Researcher: The target is a CENP-V/GFA domain-containing protein from Letharia: MPPPTTITGGCLCGAIRYELNLGGPSGWPPKTHTCQCTQCRKRSGALLTAWIDTAPSRLLWSSPAVPAKTASPADLPAFAEYSASPGRHRGFCATCGSPLTWRSEGSAGELEVATGSVDGEVLGGEAGAALGRASAGHYWCGNRIEGVTDLEAGRRFEAGEGSGEVGGGGRG
The starting nanobody, numbered sequentially along its chain, is: QVQLQESGGGLVQAGGSLRLSCAASGNLTINAIFGWYRQAPGKEREFVAGIYLTRAKYADSVKGRFTISRDNAKNTVYLQMNSLKPEDTAVYYCAAYEPTTMEAYWGQGTQVTVSS

Structure prediction before any mutation:
């Protein structure tokens, strides 16, 4: 099968939809990571969160009541952001609560999209394994829950990007 | 079942004001998301304003001149259009999205004509 060139997703209630353009077959798979910092846990309710590393320019957003696609999710009435720390914004659907994005004002060309917001038919196929591998590593492993959130293979970092790497797992 | 009925369109001089109404009938919940869209001759339909509960969003071309509001008791959404320009001439459509059923609804449109 040819590699996908787009990934579709959205919130639980359908009010926010997106299409992630991978820029051709060479863009598959996108880089992904996991995070288990306190903010990610409290915002999502999950012990381990997964993210697709991408850019705002790769995304087109829509809603069933907004037929034209937009480059900015802020144009959609249901899209809201919460800032737990200055200059960092967590996007979500204000209607159903679904977490969707993370971004930093200091990195305007970068955007993280919650992997769990990808459509189930995409995640259920061959693409799901590639999207779940955390090719960019596991972050905030200083918060790991031993035997629970430390079972996946890959590089592990004590805290955020640029932090010290911790002992890797062959638990893979 | 759900029907949207626009009213309030018409002919107005540049600099004038109009207020559009969109009355919704049928089973919409308080979580319905409403929007106003417009289509000028020869152009694609474009977003004007949207509202979810008290959250309002506006296209840049209308910010500061148009105000969307919602009366939940009347199940009606309004678009107050001030400082109208000839470029605002279009058919204005009301739309609603109901998250519980995942259904979108559109009104038939109302003409707004701004003469110079």
């Amino acid at each position: 099968m040819p590699p996908p060139t787009t990934i579709t997703g959205g919130c639980l209630c359908g009010a926010i939809r997106y299409e992630l353009n991978l820029g051709g077959p060479s863009g598959w798979p996108p880089k992904t990571h996991t995070c288990q910092c306190t903010q990610c846990r409290k915002r999502s309710g999950a012990l381990l969160t997964a993210w697709i590393d991408t850019a705002p320019s790769r995304l087109l957003w829509s809603s069933p009541a907004v037929p034209a696609k937009t480059a900015s999710p802020a144009d959609l009435p249901a899209f809201a952001e919460y800032s737990a720390s200055p200059g960092r914004h967590r996007g979500f659907c204000a209607t159903c609560g679904s977490p969707l994005t993370w971004r930093s004002e200091g990195s305007a060309g970068e955007l993280e999209v919650a992997t769990g917001s990808v459509d189930g038919e995409v995640l259920g196929g061959e693409a799901g394994a590639a999207l779940g591998r955390a090719s960019a590593g596991h972050y905030w492993c200083g918060n790991r829950i031993e035997g629970v959130t430390d079972l996946e293979a890959g590089r592990r970092f004590e805290a955020g990007e640029g932090s010290g790497e911790v002992g890797g797992g062959g638990r893979g | 079942q759900v029907q949207l009925q626009e009213s309030g369109g018409g002919l107005v001089q540049a600099g004038g004001s109009l207020r559009l109404s969109c009355a919704a009938s049928g089973n919409l919940t308080i979580n319905a998301i409403f929007g106003w869209y417009r289509q000028a001759p020869g152009k694609e339909r474009e977003f004007v304003a949207g509202i979810y509960l008290t959250r309002a969003k506006y296209a840049d071309s209308v910010k500061g001149r148009f105000t969307i509001s919602r009366d939940n008791a009347k199940n009606t959404v309004y678009l107050q259009m001030n400082s109208l320009k000839p470029e605002d001439t279009a058919v204005y459509y009301c739309a609603a999205y109901e998250p519980t059923t995942m259904e979108a609804y559109w009104g038939q449109g109302t003409q707004v004509t701004v003469s110079s």
How does it sit?

Modeller: All structures and binding outcomes here are computed, not measured. The binder mostly meets target loops: CDR3 lies around target C13, CDR1 and CDR2 around target P77, and framework Y37 and W106 against target A65 and P67.

Researcher: What about M102R in CDR3, where methionine rests on target C13?

Modeller: Predicted affinity is essentially unchanged. Arginine hydrogen-bonds to the target's L12 backbone but loses the C13 contact, perhaps an even trade. The starting design remains the reference for comparison.

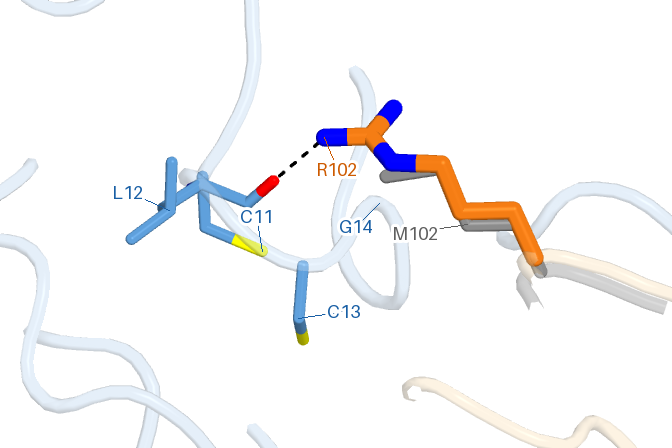
M102R near target L12 and C13, with the old side chain gray, the new one orange and target residues blue. In every panel, a dashed line is a polar contact in that particular model; the text follows the consensus of the predictions, so the two can differ.

Researcher: And P99L? That CDR3 proline touches target C13 and T95.

Modeller: Predicted affinity decreases, and the mutant has no reliable placement. Proline's ring may hold the loop in shape, which leucine cannot do.

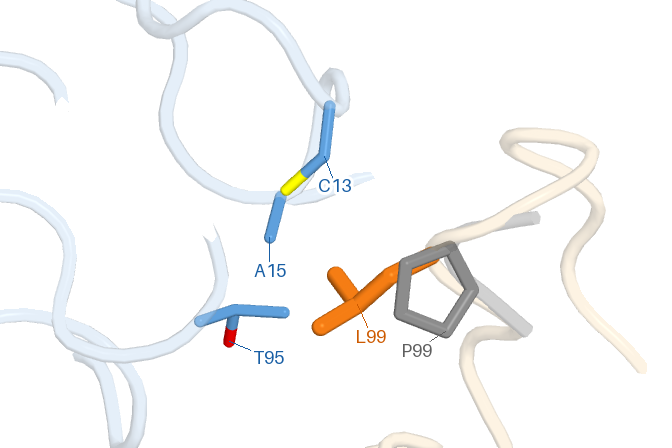
P99L, overlaid on the reference pose, near target C13 and T95.

Researcher: Next come N31L and F34M in CDR1, with A56P in CDR2. N31 grazes target T95; the others make no lasting contact.

Modeller: Together they decrease predicted affinity, leaving the pose uncertain. The old contacts don't explain this, though altered folding might.

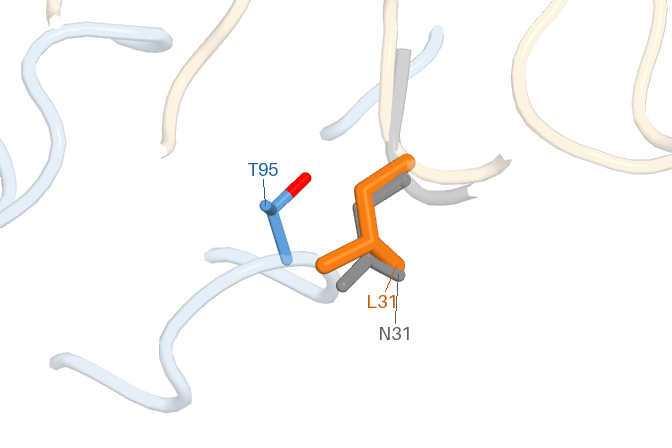
N31L beside target T95.

Researcher: What if Y52L and L53G in CDR2 join M102R? Y52 lies against target P77, A94 and T95, M102 touches target C13, and L53 has no steady partner.

Modeller: Predicted affinity increases, making this the reference. L52 retains target A94 and T95, G53 makes no steady contact, and R102 both bonds to the target's L12 backbone and touches C13. Target A65 trades binder Y37 for A104. M102R alone was neutral, so the CDR2 changes probably contribute, perhaps by relieving crowding.

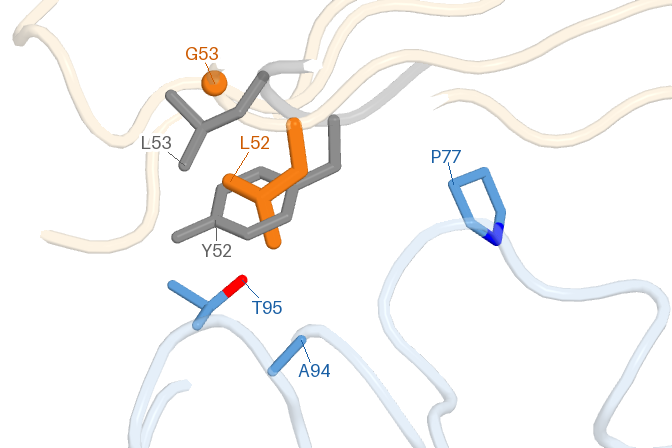
Y52L and L53G near target P77, A94 and T95.

Researcher: In CDR1, I33 leans on target P77. What does I33Y do?

Modeller: It increases predicted affinity and is carried forward. Tyrosine keeps target P77, adds A15 and hydrogen-bonds to the P64 backbone. Its long ring and hydroxyl seem suited to bridging these separate loops.

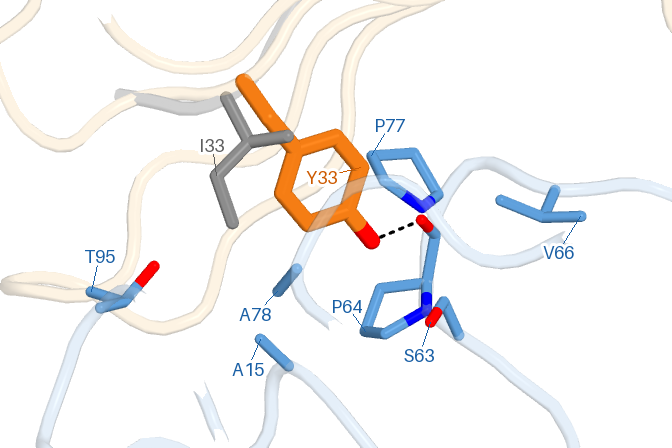
I33Y among target A15, P64 and P77.

Researcher: Suppose Y33I, L52Y and R102M restore the original residues. Y33 makes that bridge, L52 now meets target A78 and A94, and R102 meets target L12 and C13.

Modeller: Predicted affinity decreases sharply, with no dependable pose. Of the accepted mutations only L53G remains, so it evidently cannot sustain the gains alone.

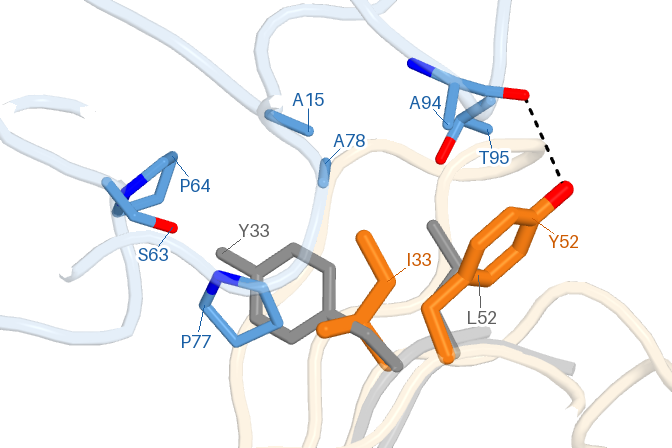
Y33I and L52Y near target P64, P77 and A94.

Researcher: How about L52V, R55M and K57W, all in CDR2? L52 touches target A78 and A94. R55 bonds to the target backbone at P77 and F79, and K57 at A74, L76 and F79.

Modeller: There is a large decrease in predicted affinity, and placement is unresolved. Replacing two charged donors that suit backbone carbonyls could explain it, though valine's shorter reach may also matter.

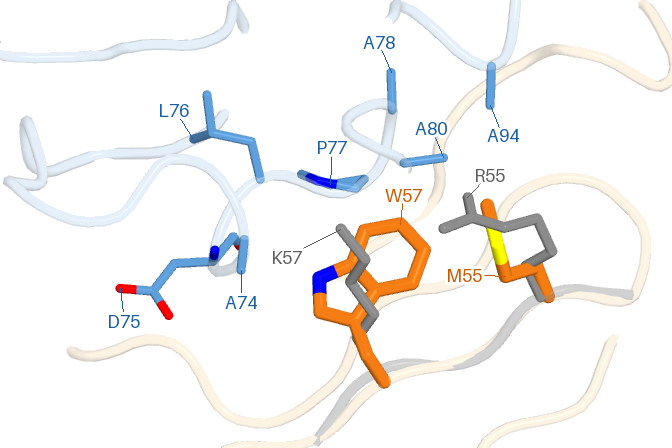
K57W and R55M, overlaid on the reference pose, near target A74, L76 and P77.

Researcher: Take Y33F with A104S. Y33 bonds to the target's P64 backbone, while A104 in CDR3 sits against target P64 and A65.

Modeller: The pair decreases predicted affinity greatly, and no clear pose emerges. Phenylalanine lacks the bonding hydroxyl, and serine brings polarity to a nonpolar contact; either could be responsible.

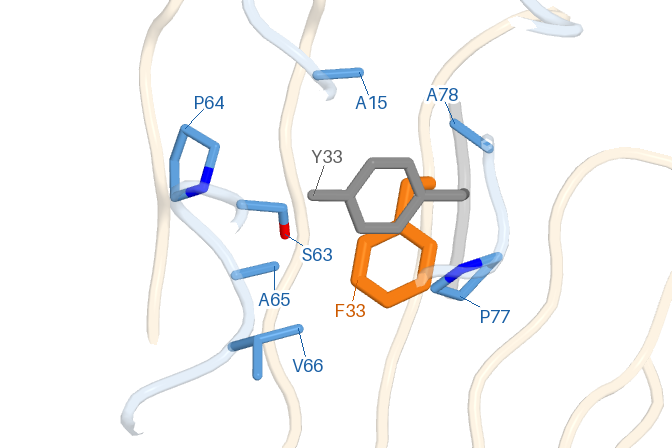
Y33F near target A15, P64 and P77.

Researcher: And L52E, A104V and Y105R? L52 meets target A78 and A94, A104 meets target P64 and A65, and Y105 in CDR3 only brushes target A65.

Modeller: Predicted affinity decreases steeply, without a trustworthy pose. Glutamate's charge may sit poorly against alanines, or valine may crowd position 104, but the effects aren't separable.

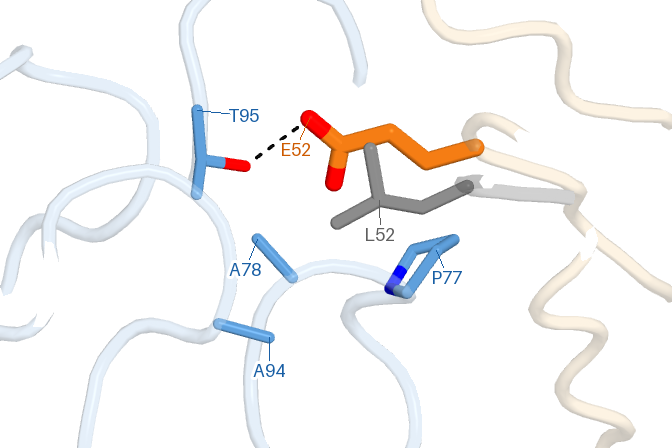
L52E near target A78 and A94.

Researcher: What of L52V, Y97R and Y105L? L52 and Y105 have those same contacts. Y97 in CDR3 bonds to the target's C13 backbone and covers G14, A15 and P64.

Modeller: This mutant shows a large decrease in predicted affinity and no settled placement. Flexible arginine may be a poor substitute for a flat ring over such small residues, although all three mutations are suspects.

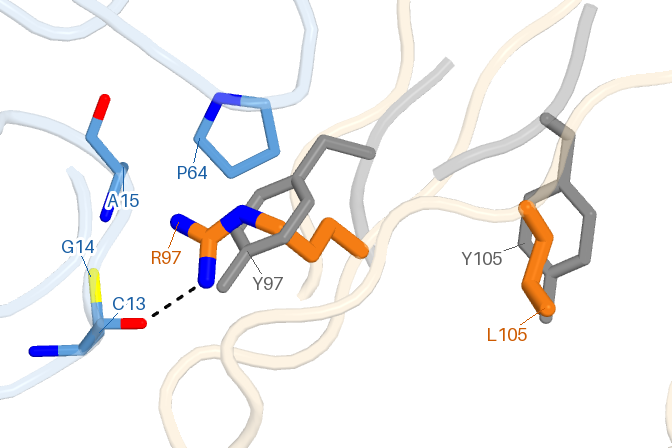
Y97R and Y105L near target C13, G14, A15 and P64.

Researcher: Consider K57Y alone. The lysine touches target L76 and bonds to the backbone of A74, L76 and F79.

Modeller: Predicted affinity decreases substantially, and the pose becomes unreliable. Lysine's ammonium group can probably serve several carbonyls at once, which neither tyrosine nor the earlier tryptophan can match.

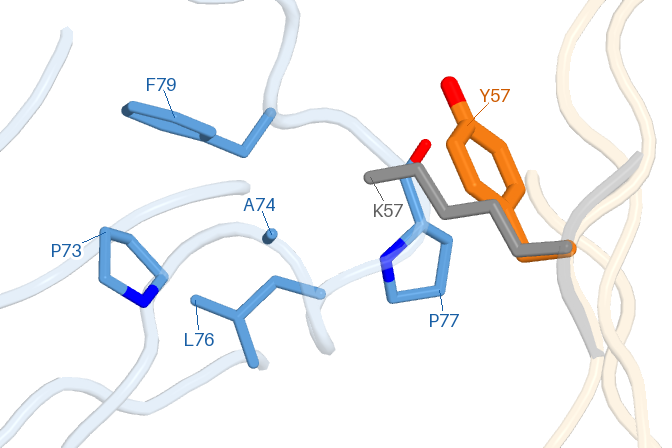
K57Y, overlaid on the reference pose, near target A74, L76 and F79.

Researcher: Then Y33M with R55K? Y33 spans target A15, P64 and P77; R55 bonds to the target backbone at P77 and F79.

Modeller: A sharp decrease in predicted affinity follows, with placement in doubt. Methionine has neither ring nor hydroxyl, and lysine keeps arginine's charge but not its reach. Both may contribute.

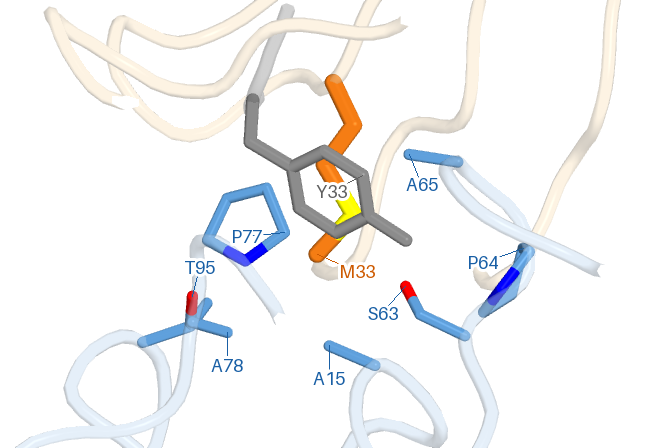
Y33M near target A15, P64 and P77.

Researcher: How does Y33V fare with P99L? They replace that same bridging tyrosine and the proline on target C13 and T95.

Modeller: Predicted affinity decreases heavily, and no convincing pose appears. Valine is presumably too short to bridge the loops, and P99L was already unfavorable alone.

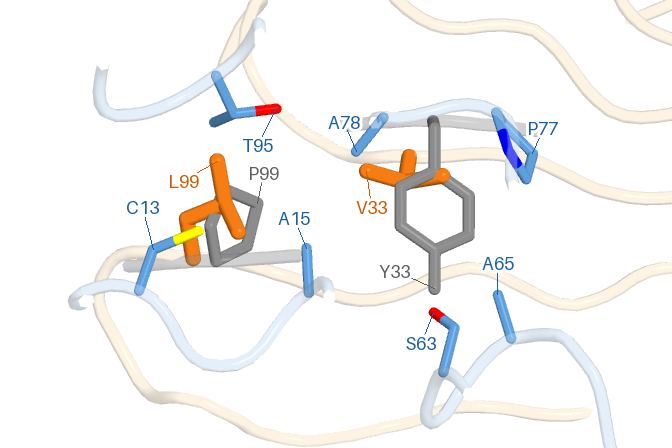
Y33V and P99L near target C13, P77 and T95.

Researcher: What about A32S in CDR1 and G50S in CDR2? Neither original residue steadily touches the target.

Modeller: Predicted affinity increases greatly, and this becomes the reference. S50 now rests on target P77, while S32 still has no steady contact. Serine may fill a small gap at position 50, but S32 could also help by shaping its loop.

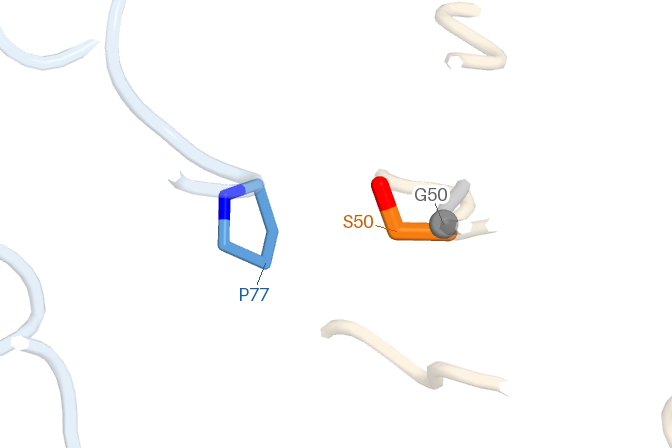
G50S beside target P77.

Researcher: And S50W with A96F? S50 touches target P77, and A96 in CDR3 skims target A65.

Modeller: They bring a large decrease in predicted affinity. W50 reaches target L76 as well as P77, F96 still only skims target A65, and binder L52 loses target A94. The added bulk may disturb the surrounding fit.

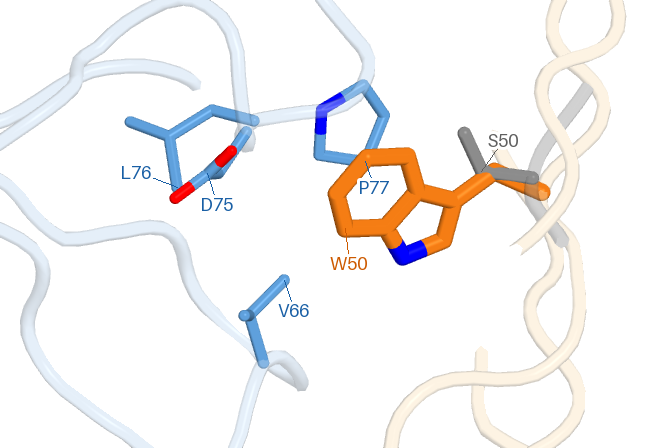
S50W near target L76 and P77.

Researcher: What happens with S50A, R102N and Y105H? S50 meets target P77, R102 bonds to the target's L12 backbone, and Y105 grazes target A65.

Modeller: Predicted affinity decreases markedly, with no secure pose. Alanine lacks serine's hydroxyl and asparagine may fall short of target L12, but no single cause is isolated.

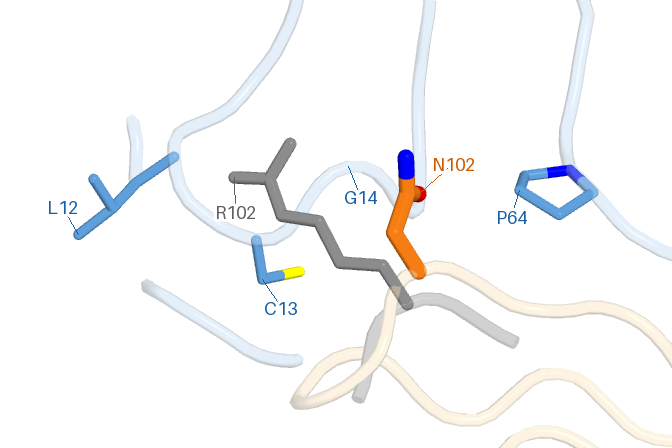
R102N, overlaid on the reference pose, near target L12 and C13.

Researcher: Which design is best overall?

Modeller: The one carrying A32S, I33Y, G50S, Y52L, L53G and M102R. Its predicted affinity is far above the start's, and its interface is confidently modelled: QVQLQESGGGLVQAGGSLRLSCAASGNLTINSYFGWYRQAPGKEREFVASILGTRAKYADSVKGRFTISRDNAKNTVYLQMNSLKPEDTAVYYCAAYEPTTREAYWGQGTQVTVSS

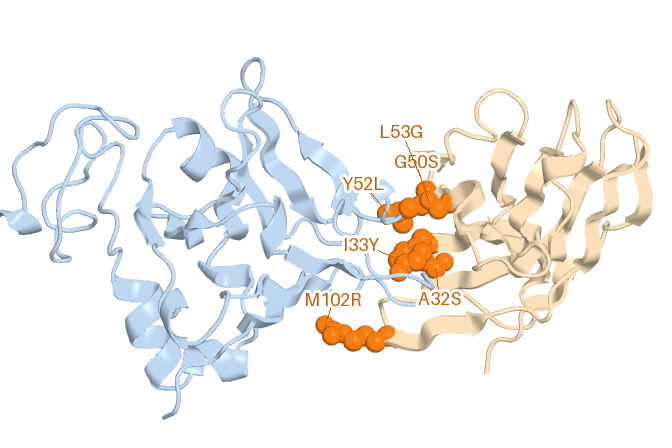
The final complex, with the target pale blue, the binder pale orange and changed side chains as orange spheres.

Researcher: So what does this target want from a binder?

Modeller: The predictions favor side chains that cover its prolines and alanines while hydrogen-bonding to exposed backbone. Single mutations support binder Y33 bridging target A15, P64 and P77, K57 bonding to target A74, L76 and F79, and rigid P99 against target C13 and T95.

Combined mutations suggest, less firmly, aromatic Y97 over target C13 to A15, small S50 against target P77, nonpolar L52 and A104, and long arginines at 55 and 102. Framework Y37, R45 and W106 cover target P67, though none was varied. The predictions argue against aromatics at 57, leucine at 99 and, tentatively, losing tyrosine at 33, adding charge at 52 or adding bulk at 50.